# Tuning a minibinder against a bacterial phosphotransferase component

The target is the IIB component of the bacterial ascorbate-specific phosphotransferase system.

Target sequence: MLNILCVCGNGMGTSTILKISVKKICDEHNIDAAVESCSFGEALSFITTTDLVLTSPEWAGMLPPSNAVIAETKNLIDTAAVTETLLAAVKEHFPNEIK

The starting design is a 94-residue minibinder: SIAKEELKEQGYKLSALELMKRIRRAWRNGELTMKEIREIVKAYVKRNPQYSDEEEEILLDLVDDMNFFAKKGRYDAVENIFDQMLSYAKKLDQ

Backbone model:
């Protein structure tokens, strides 16, 4: 089971929408994932147990060091951009989590 | 500022995309602060009742994130977030 962390800015609206979108994409594409979202400020609490981080470039550069694969999308609130980034990262780094 | 009052009073007539383009130009020219941008966005949504509370929250979250990076002098990040906001505004316009 793939632990996915969606890292957003400081707003609850953007993190909620991103989490829902990523859960839907995983279900539609048969990716065995546990999906969480957090603000940038919360990322330290989650990142050590995370396999894949989904974020945008401005937040990626502020993340603490970790073993997680960092996937950067151009736009966290664009479902097409999120889908493209997520599927490419899972296919490349975690193909066994696709059923 | 004059740009703030103009956009706050007359911006409601613009599409979301055109409003955000004008906000970005004014910010680049030093004519708007992030606080003023937040006020313009709130006034725009208030006078465009087709937008949901969730849509307003997303727009204001993006402004708050721009403010966060602006305080750090990270203007590259501010520009990246403007790109996201313009793309979202285009989606709001259909």

The target site comprises the C8–G11 loop, helical residues from M12 to I17, a helical patch of E58, W59 and M62, and the mostly looped stretch K74–T79. The binder faces it with helices 4 and 5.

All structures and binding changes here are computed predictions, not laboratory measurements. Each trial mutates the current lead, the best design so far, which is initially the starting design.

## Trial 1: D61M

Q: Binder D61, in helix 4, touches target G11 and T14 and hydrogen-bonds to the G13 and T14 backbone. Is D61M predicted to gain affinity?

A: No, predicted affinity falls, and the variant cannot be placed reliably. Methionine probably cannot replace the carboxylate as a partner for backbone NH groups.

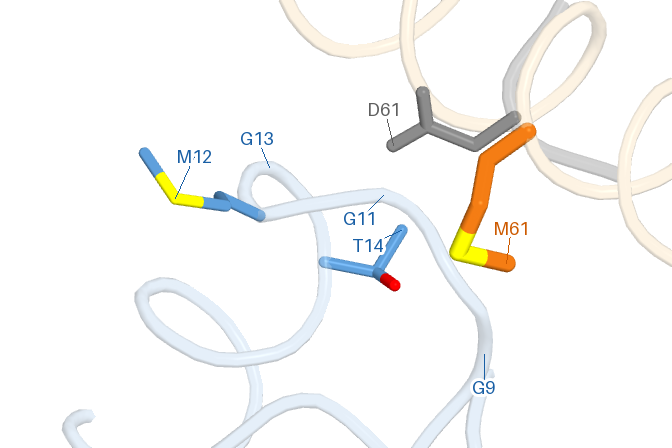
D61M, with the old side chain gray, the new one orange, and target residues including G11, G13 and T14 blue. In every panel, a dashed line is a polar contact in that particular model; only those that persist from model to model count as bonds in the text.

## Trial 2: D65Y and A77Y

Q: Binder D65 (helix 4) hydrogen-bonds to the target's N10 backbone and rests against W59; binder A77 (helix 5) grazes target E58. Would you expect D65Y with A77Y to loosen the hold?

A: Yes, the modelled hold loosens greatly, leaving no dependable arrangement. Two bulky rings may crowd the interface, though their effects cannot be separated.

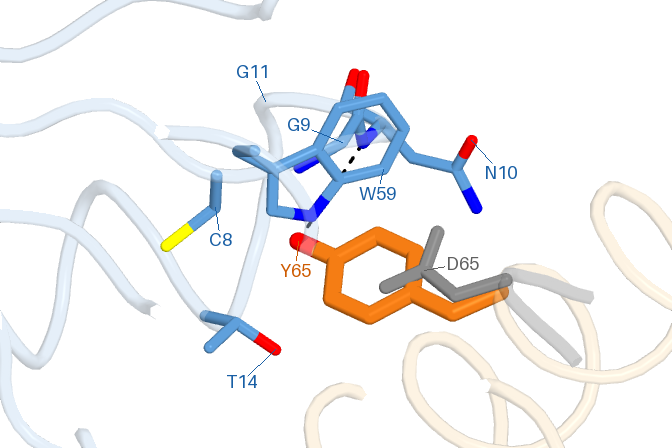
D65Y beside target G9, N10 and W59.

## Trial 3: F68W and F69Y

Q: Binder F68 and F69, in helix 4, cover target W59 and M62, with F69 also reaching target E58. Could F68W with F69Y cost some grip?

A: Yes, predicted grip drops sharply, and the binder's placement is uncertain. Both residues stay aromatic, so added size or polarity may be the problem.

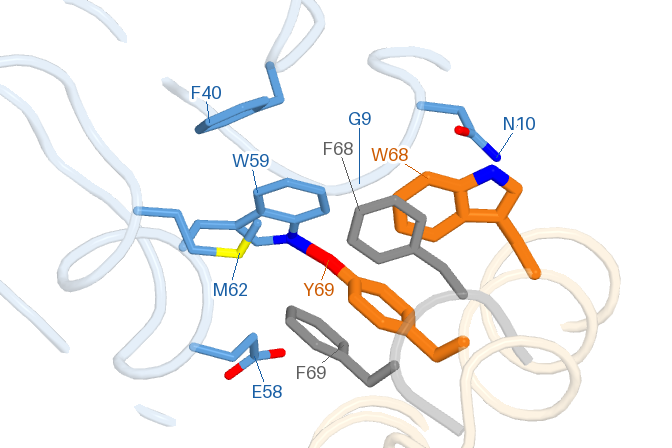
F68W and F69Y near target E58, W59 and M62.

## Trial 4: L62V and D65G

Q: In binder helix 4, L62 brushes target I77 and D65 meets target N10 and W59. Does L62V with D65G raise predicted affinity?

A: No, computed affinity is far lower, with no trustworthy docking. Both mutations remove side-chain atoms and favor helices less, which could unsettle helix 4.

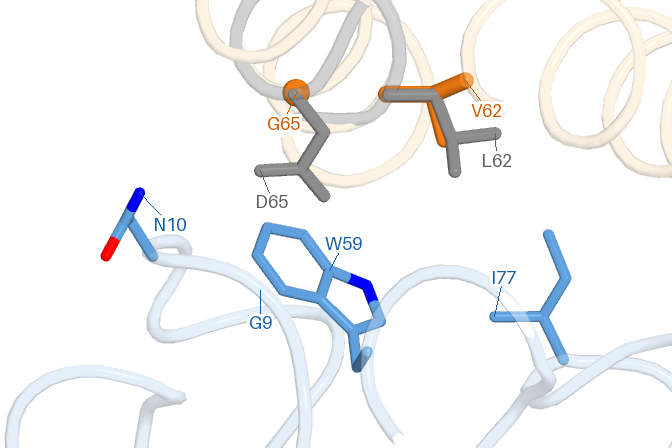
L62V and D65G, overlaid on the earlier pose, near target N10, W59 and I77.

## Trial 5: D65E and F68I

Q: Binder D65 contacts target N10 and W59, while binder F68 covers target W59 and M62. Would you expect D65E with F68I to weaken the hold?

A: Yes, the predicted hold is much weaker and its geometry unresolved. The charge survives, so the longer acid, the missing ring or both may be responsible.

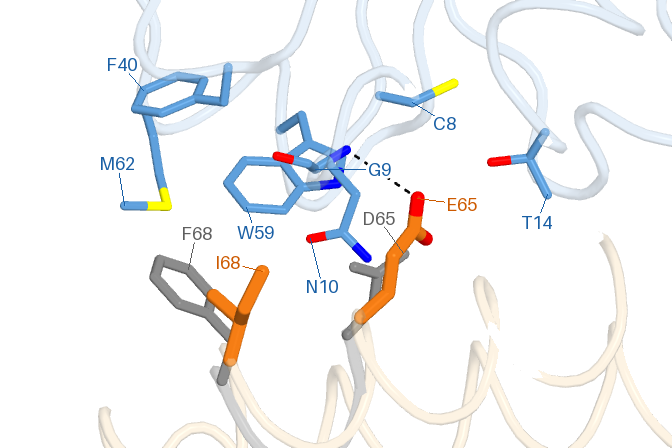
D65E and F68I beside target N10, W59 and M62.

## Trial 6: D65N

Q: Binder D65 offers a carboxylate to the target's N10 backbone and leans on W59. Could the neutral D65N cost some grip?

A: No, the modelled grip stays about as before, and the current lead is retained. Binder N65 still touches target W59 but loses the hydrogen bond, suggesting that neither bond nor charge is essential.

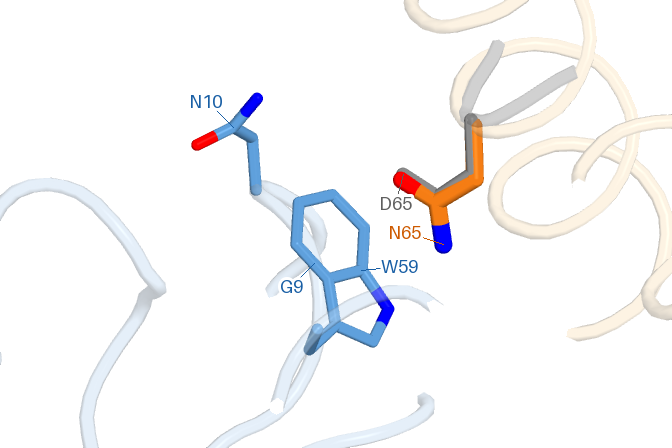
D65N with target G9, N10 and W59.

## Trial 7: I58Q and S87L

Q: Binder I58 (helix 4) lies against target T14 and I17; binder S87 (helix 5) skims target N75 and D78. Is I58Q with S87L a predicted gain in affinity?

A: No, predicted affinity declines, and the new contacts are uncertain. Glutamine may suit the nonpolar contact poorly, or leucine its polar neighbors.

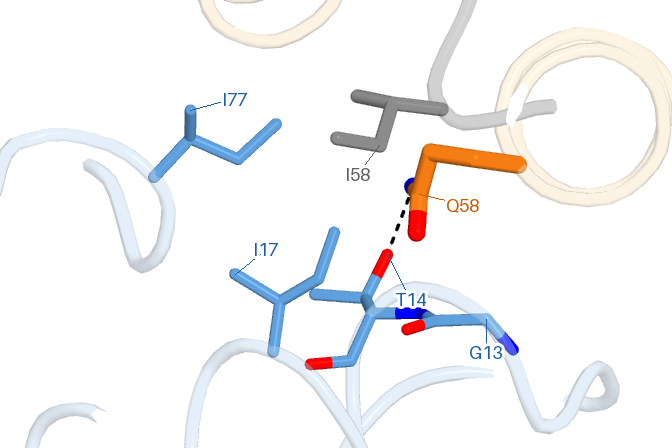
I58Q near target T14, I17 and I77.

## Trial 8: D61E and Q84K

Q: Binder D61 bonds to the target's G13 and T14 backbone; binder Q84 (helix 5) hydrogen-bonds to target E58 and touches N75. Would you expect D61E with Q84K to loosen the hold?

A: Yes, the computed hold loosens severely, without a reliable bound structure. Either longer side chain might overshoot its hydrogen-bond partners.

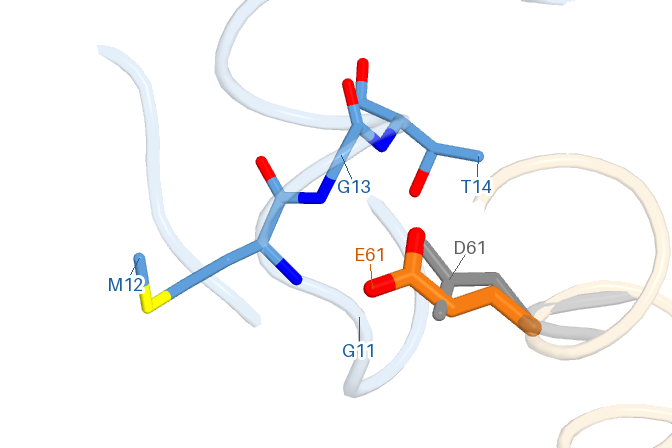
D61E, overlaid on the earlier pose, beside target G11, G13 and T14.

## Trial 9: D65I

Q: Binder D65 sits against the target's N10 backbone and W59. Could D65I cost the binder some grip?

A: Yes, the predicted grip loosens. Binder I65 meets target G9 and W59 without the N10 bond, while binder Q84 gains a bond to the target's K74 backbone. Asparagine lost the N10 bond harmlessly, so isoleucine's branching or hydrophobicity is the likelier cause.

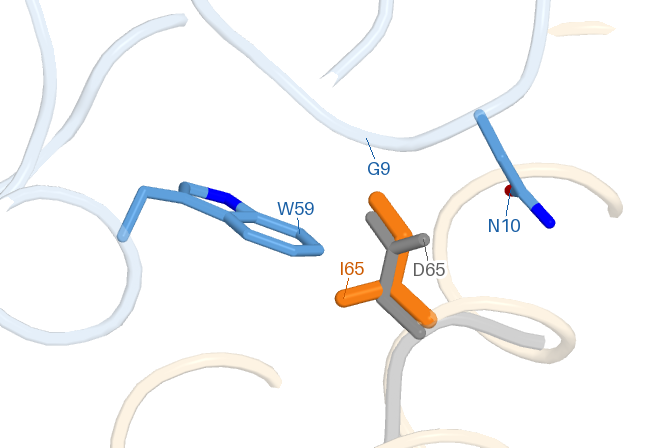
D65I with target G9, N10 and W59.

## Trial 10: D65H and F69H

Q: Binder D65 touches target N10 and W59; binder F69 spans target E58, W59 and M62. Does D65H with F69H improve modelled affinity?

A: No, modelled affinity falls steeply, and no clear placement emerges. Histidine may be too bulky at 65 or too polar at 69.

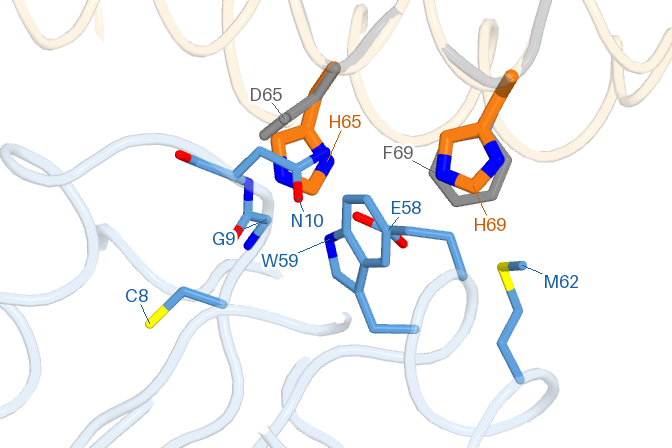
D65H and F69H, overlaid on the earlier pose, near target N10, W59 and M62.

## Trial 11: D61N and D65H

Q: Binder D61 bonds to the target backbone at G13 and T14, and binder D65 does so at N10. Would you expect D61N with D65H to slacken the hold?

A: Yes, the predicted hold is far weaker, with no dependable contacts to inspect. Lost charge at 61 or added bulk at 65 could explain it.

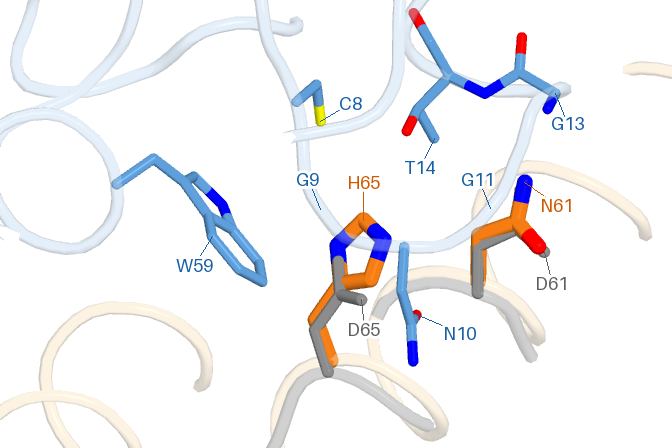
D61N and D65H beside target N10, G13, T14 and W59.

## Trial 12: D65W and F69K

Q: Binder D65 and F69 both contact target W59, with F69 also covering target E58 and M62. Could D65W with F69K cost some grip?

A: Yes, much of the computed grip goes, and the docking is uncertain. Tryptophan may crowd the target loop, and lysine may replace a flat ring poorly despite the nearby acid.

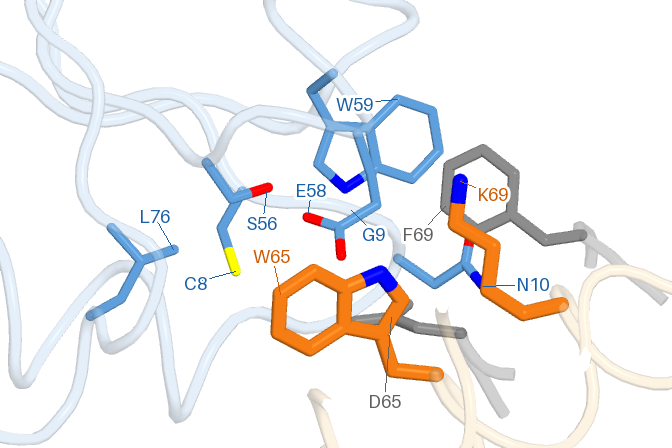
D65W and F69K near target N10, E58 and W59.

## Trial 13: S87T

Q: Binder S87, in helix 5, only grazes target N75 and D78. Is S87T predicted to be a gain-of-affinity mutation?

A: Yes, predicted affinity improves greatly, and this variant becomes the current lead. Binder T87 hydrogen-bonds to target N75 and nestles against I77 and D78. Threonine keeps the hydroxyl and adds a methyl group, which probably helps seat it on this loop.

Binder K91 also gains a bond to the target's I77 backbone. In helix 4, I58 shifts from target T14 to G13, and L62 picks up target T14. Binder E57 stops packing against target G13, and binder D61 loses its bond to target T14.

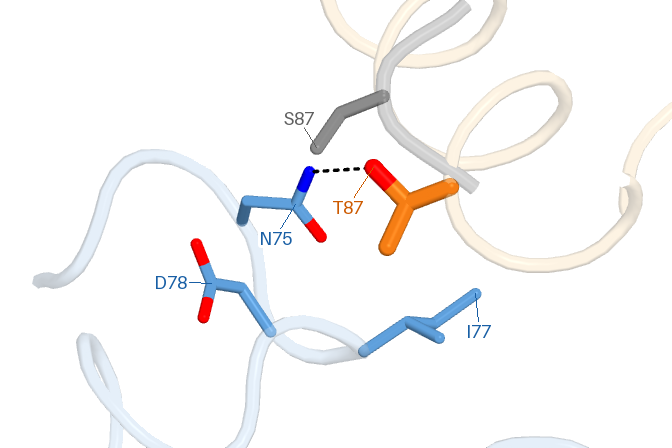
S87T with target N75, I77 and D78.

## Trial 14: I58W and K91M

Q: Binder I58 now touches target G13 and I17; binder K91 (helix 5) lies along target I77, hydrogen-bonding to its backbone and to T79. Would you expect I58W with K91M to loosen the hold?

A: Yes, the modelled hold loosens greatly. Binder W58 reaches target I17 and I77, which M91 scarcely touches. Binder D61 loses its bond to target G13, and binder L62 its packing against target T14. Lysine's missing bonds, displacement by tryptophan or both may be responsible.

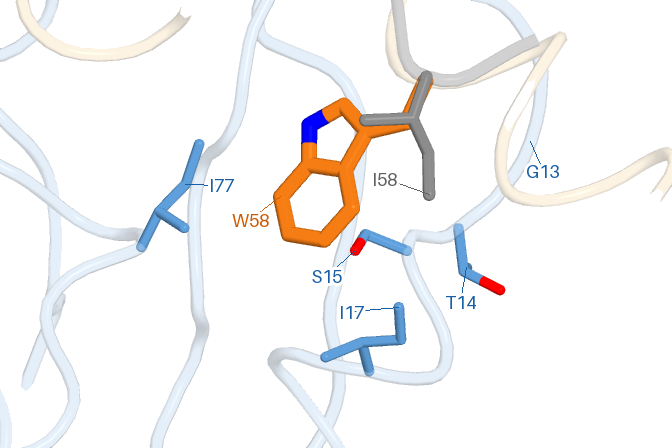
I58W near target G13, I17 and I77.

## Trial 15: I81K

Q: Binder I81, in helix 5, makes only glancing contact with target E58. Could I81K cost some grip?

A: Yes, predicted grip weakens sharply, even though K81 forms a salt bridge with target E58. Helix 4 contacts reshuffle, and binder T87 loses its bond to target N75. The new charge pair may come at the price of a poorer overall fit.

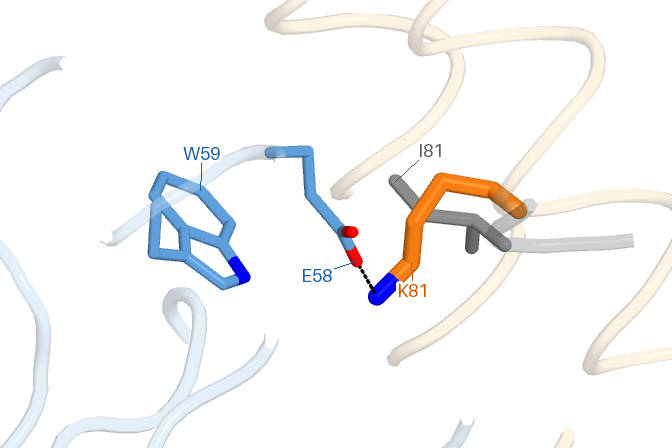
I81K beside target E58 and W59.

## Trial 16: Q84D and T87S

Q: Binder Q84 bonds to target E58; binder T87 bonds to target N75 and touches I77 and D78. Does Q84D with T87S raise computed affinity?

A: No, computed affinity plunges, leaving no reliable placement. T87S undoes the helpful S87T mutation, and aspartate may additionally repel target E58.

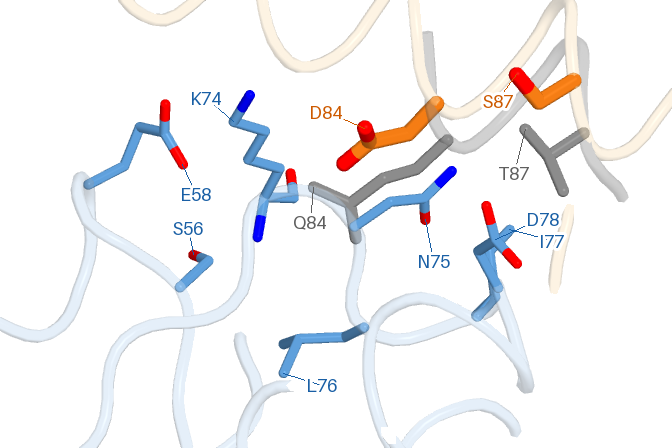
Q84D and T87S near target E58, N75, I77 and D78.

## Trial 17: L62V and R74E

Q: Binder L62 rests on target T14, and binder R74, in a loop, brushes target E58. Would you expect L62V with R74E to weaken the hold?

A: Yes, the predicted hold is much weaker. Binder V62 hardly reaches target T14, and binder E74 makes no lasting contact. Reduced packing, charge reversal near an acid or both could contribute.

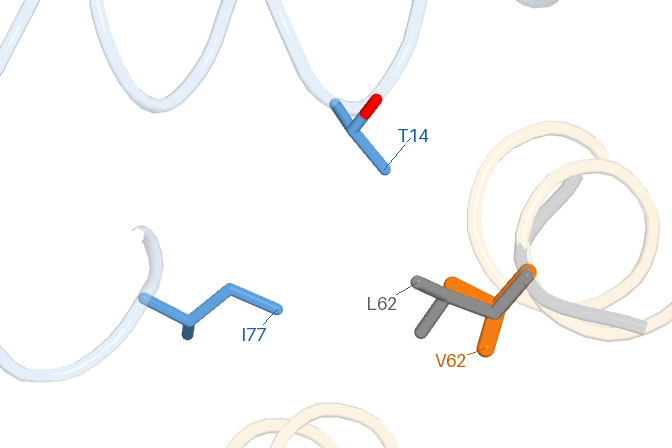
L62V with target T14 and I77.

## Trial 18: F68L

Q: Binder F68 lies across target W59 and M62. Could F68L cost some grip?

A: Yes, the modelled grip loosens. L68 keeps target W59 but loses M62, suggesting that the ring's reach matters. New hydrogen bonds from binder N80 to target E58 and the K74 backbone apparently do not compensate.

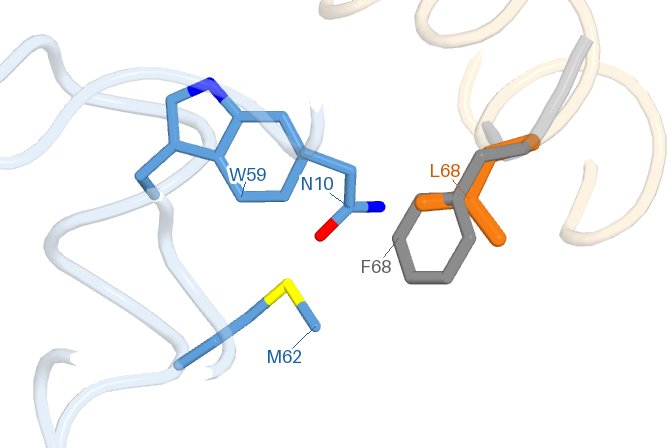
F68L beside target N10, W59 and M62.

## Trial 19: E54F and L62F

Q: In binder helix 4, E54 has no persistent target contact, and L62 touches target T14. Is E54F with L62F a predicted gain in affinity?

A: Yes, predicted affinity improves, and both mutations join the current lead. Binder F54 covers target G13, T16 and I17, while binder F62 bridges target T14 and I77. Binder N80 gains a bond to target E58, and both N80 and Q84 bond to the target's K74 backbone. Broader nonpolar contact probably helps, though neither ring can be credited alone.

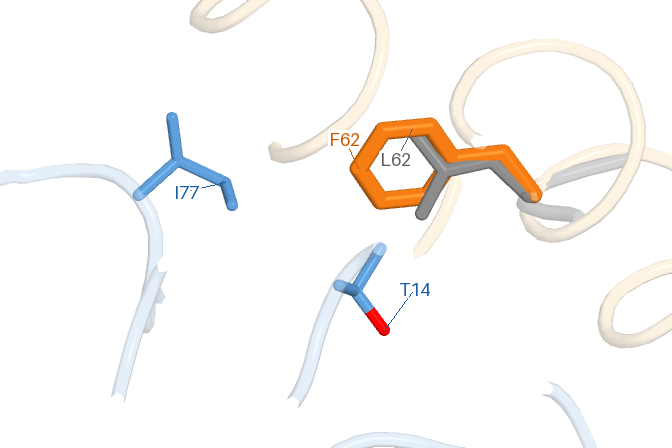
L62F with target T14 and I77.

## What the predictions favor

The best design carries E54F, L62F and S87T, and has a confidently modelled interface with far better predicted binding than the start.

Its sequence: SIAKEELKEQGYKLSALELMKRIRRAWRNGELTMKEIREIVKAYVKRNPQYSDFEEEILLDFVDDMNFFAKKGRYDAVENIFDQMLTYAKKLDQ

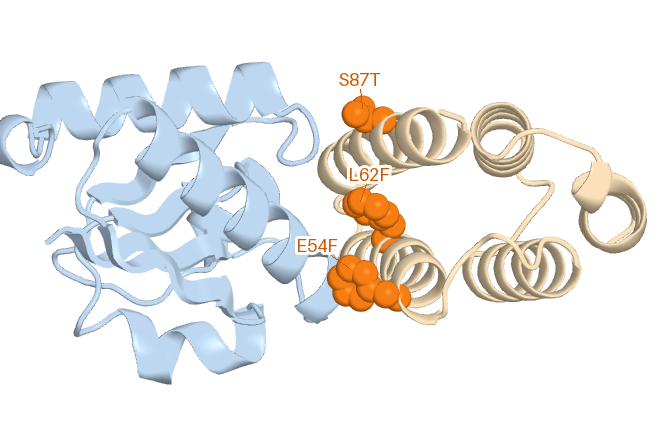
The whole complex, with the target pale blue, the binder pale orange, and E54F, L62F and S87T as orange spheres.

On binder helix 5, the predictions favor hydrogen-bonding side chains along target K74–T79. Threonine at 87 has the clearest support. Binder N80, Q84 and K91 add modelled bonds and Y88 covers target I17 and I77, although their individual contributions are untested.

On helix 4, they favor aspartate at 61 against the target backbone and a small polar residue, aspartate or asparagine, at 65. Nonpolar side chains surround these: isoleucine at 58 and the phenylalanine pair at 54 and 62 along the target's G13–I17 stretch, and phenylalanines at 68 and 69 over target W59 and M62.

The predictions argue against methionine at binder position 61, isoleucine at 65, leucine at 68, and lysine at 81 despite its salt bridge. Rings at 65 and valine at 62 also look best avoided, though these appear only in paired mutations.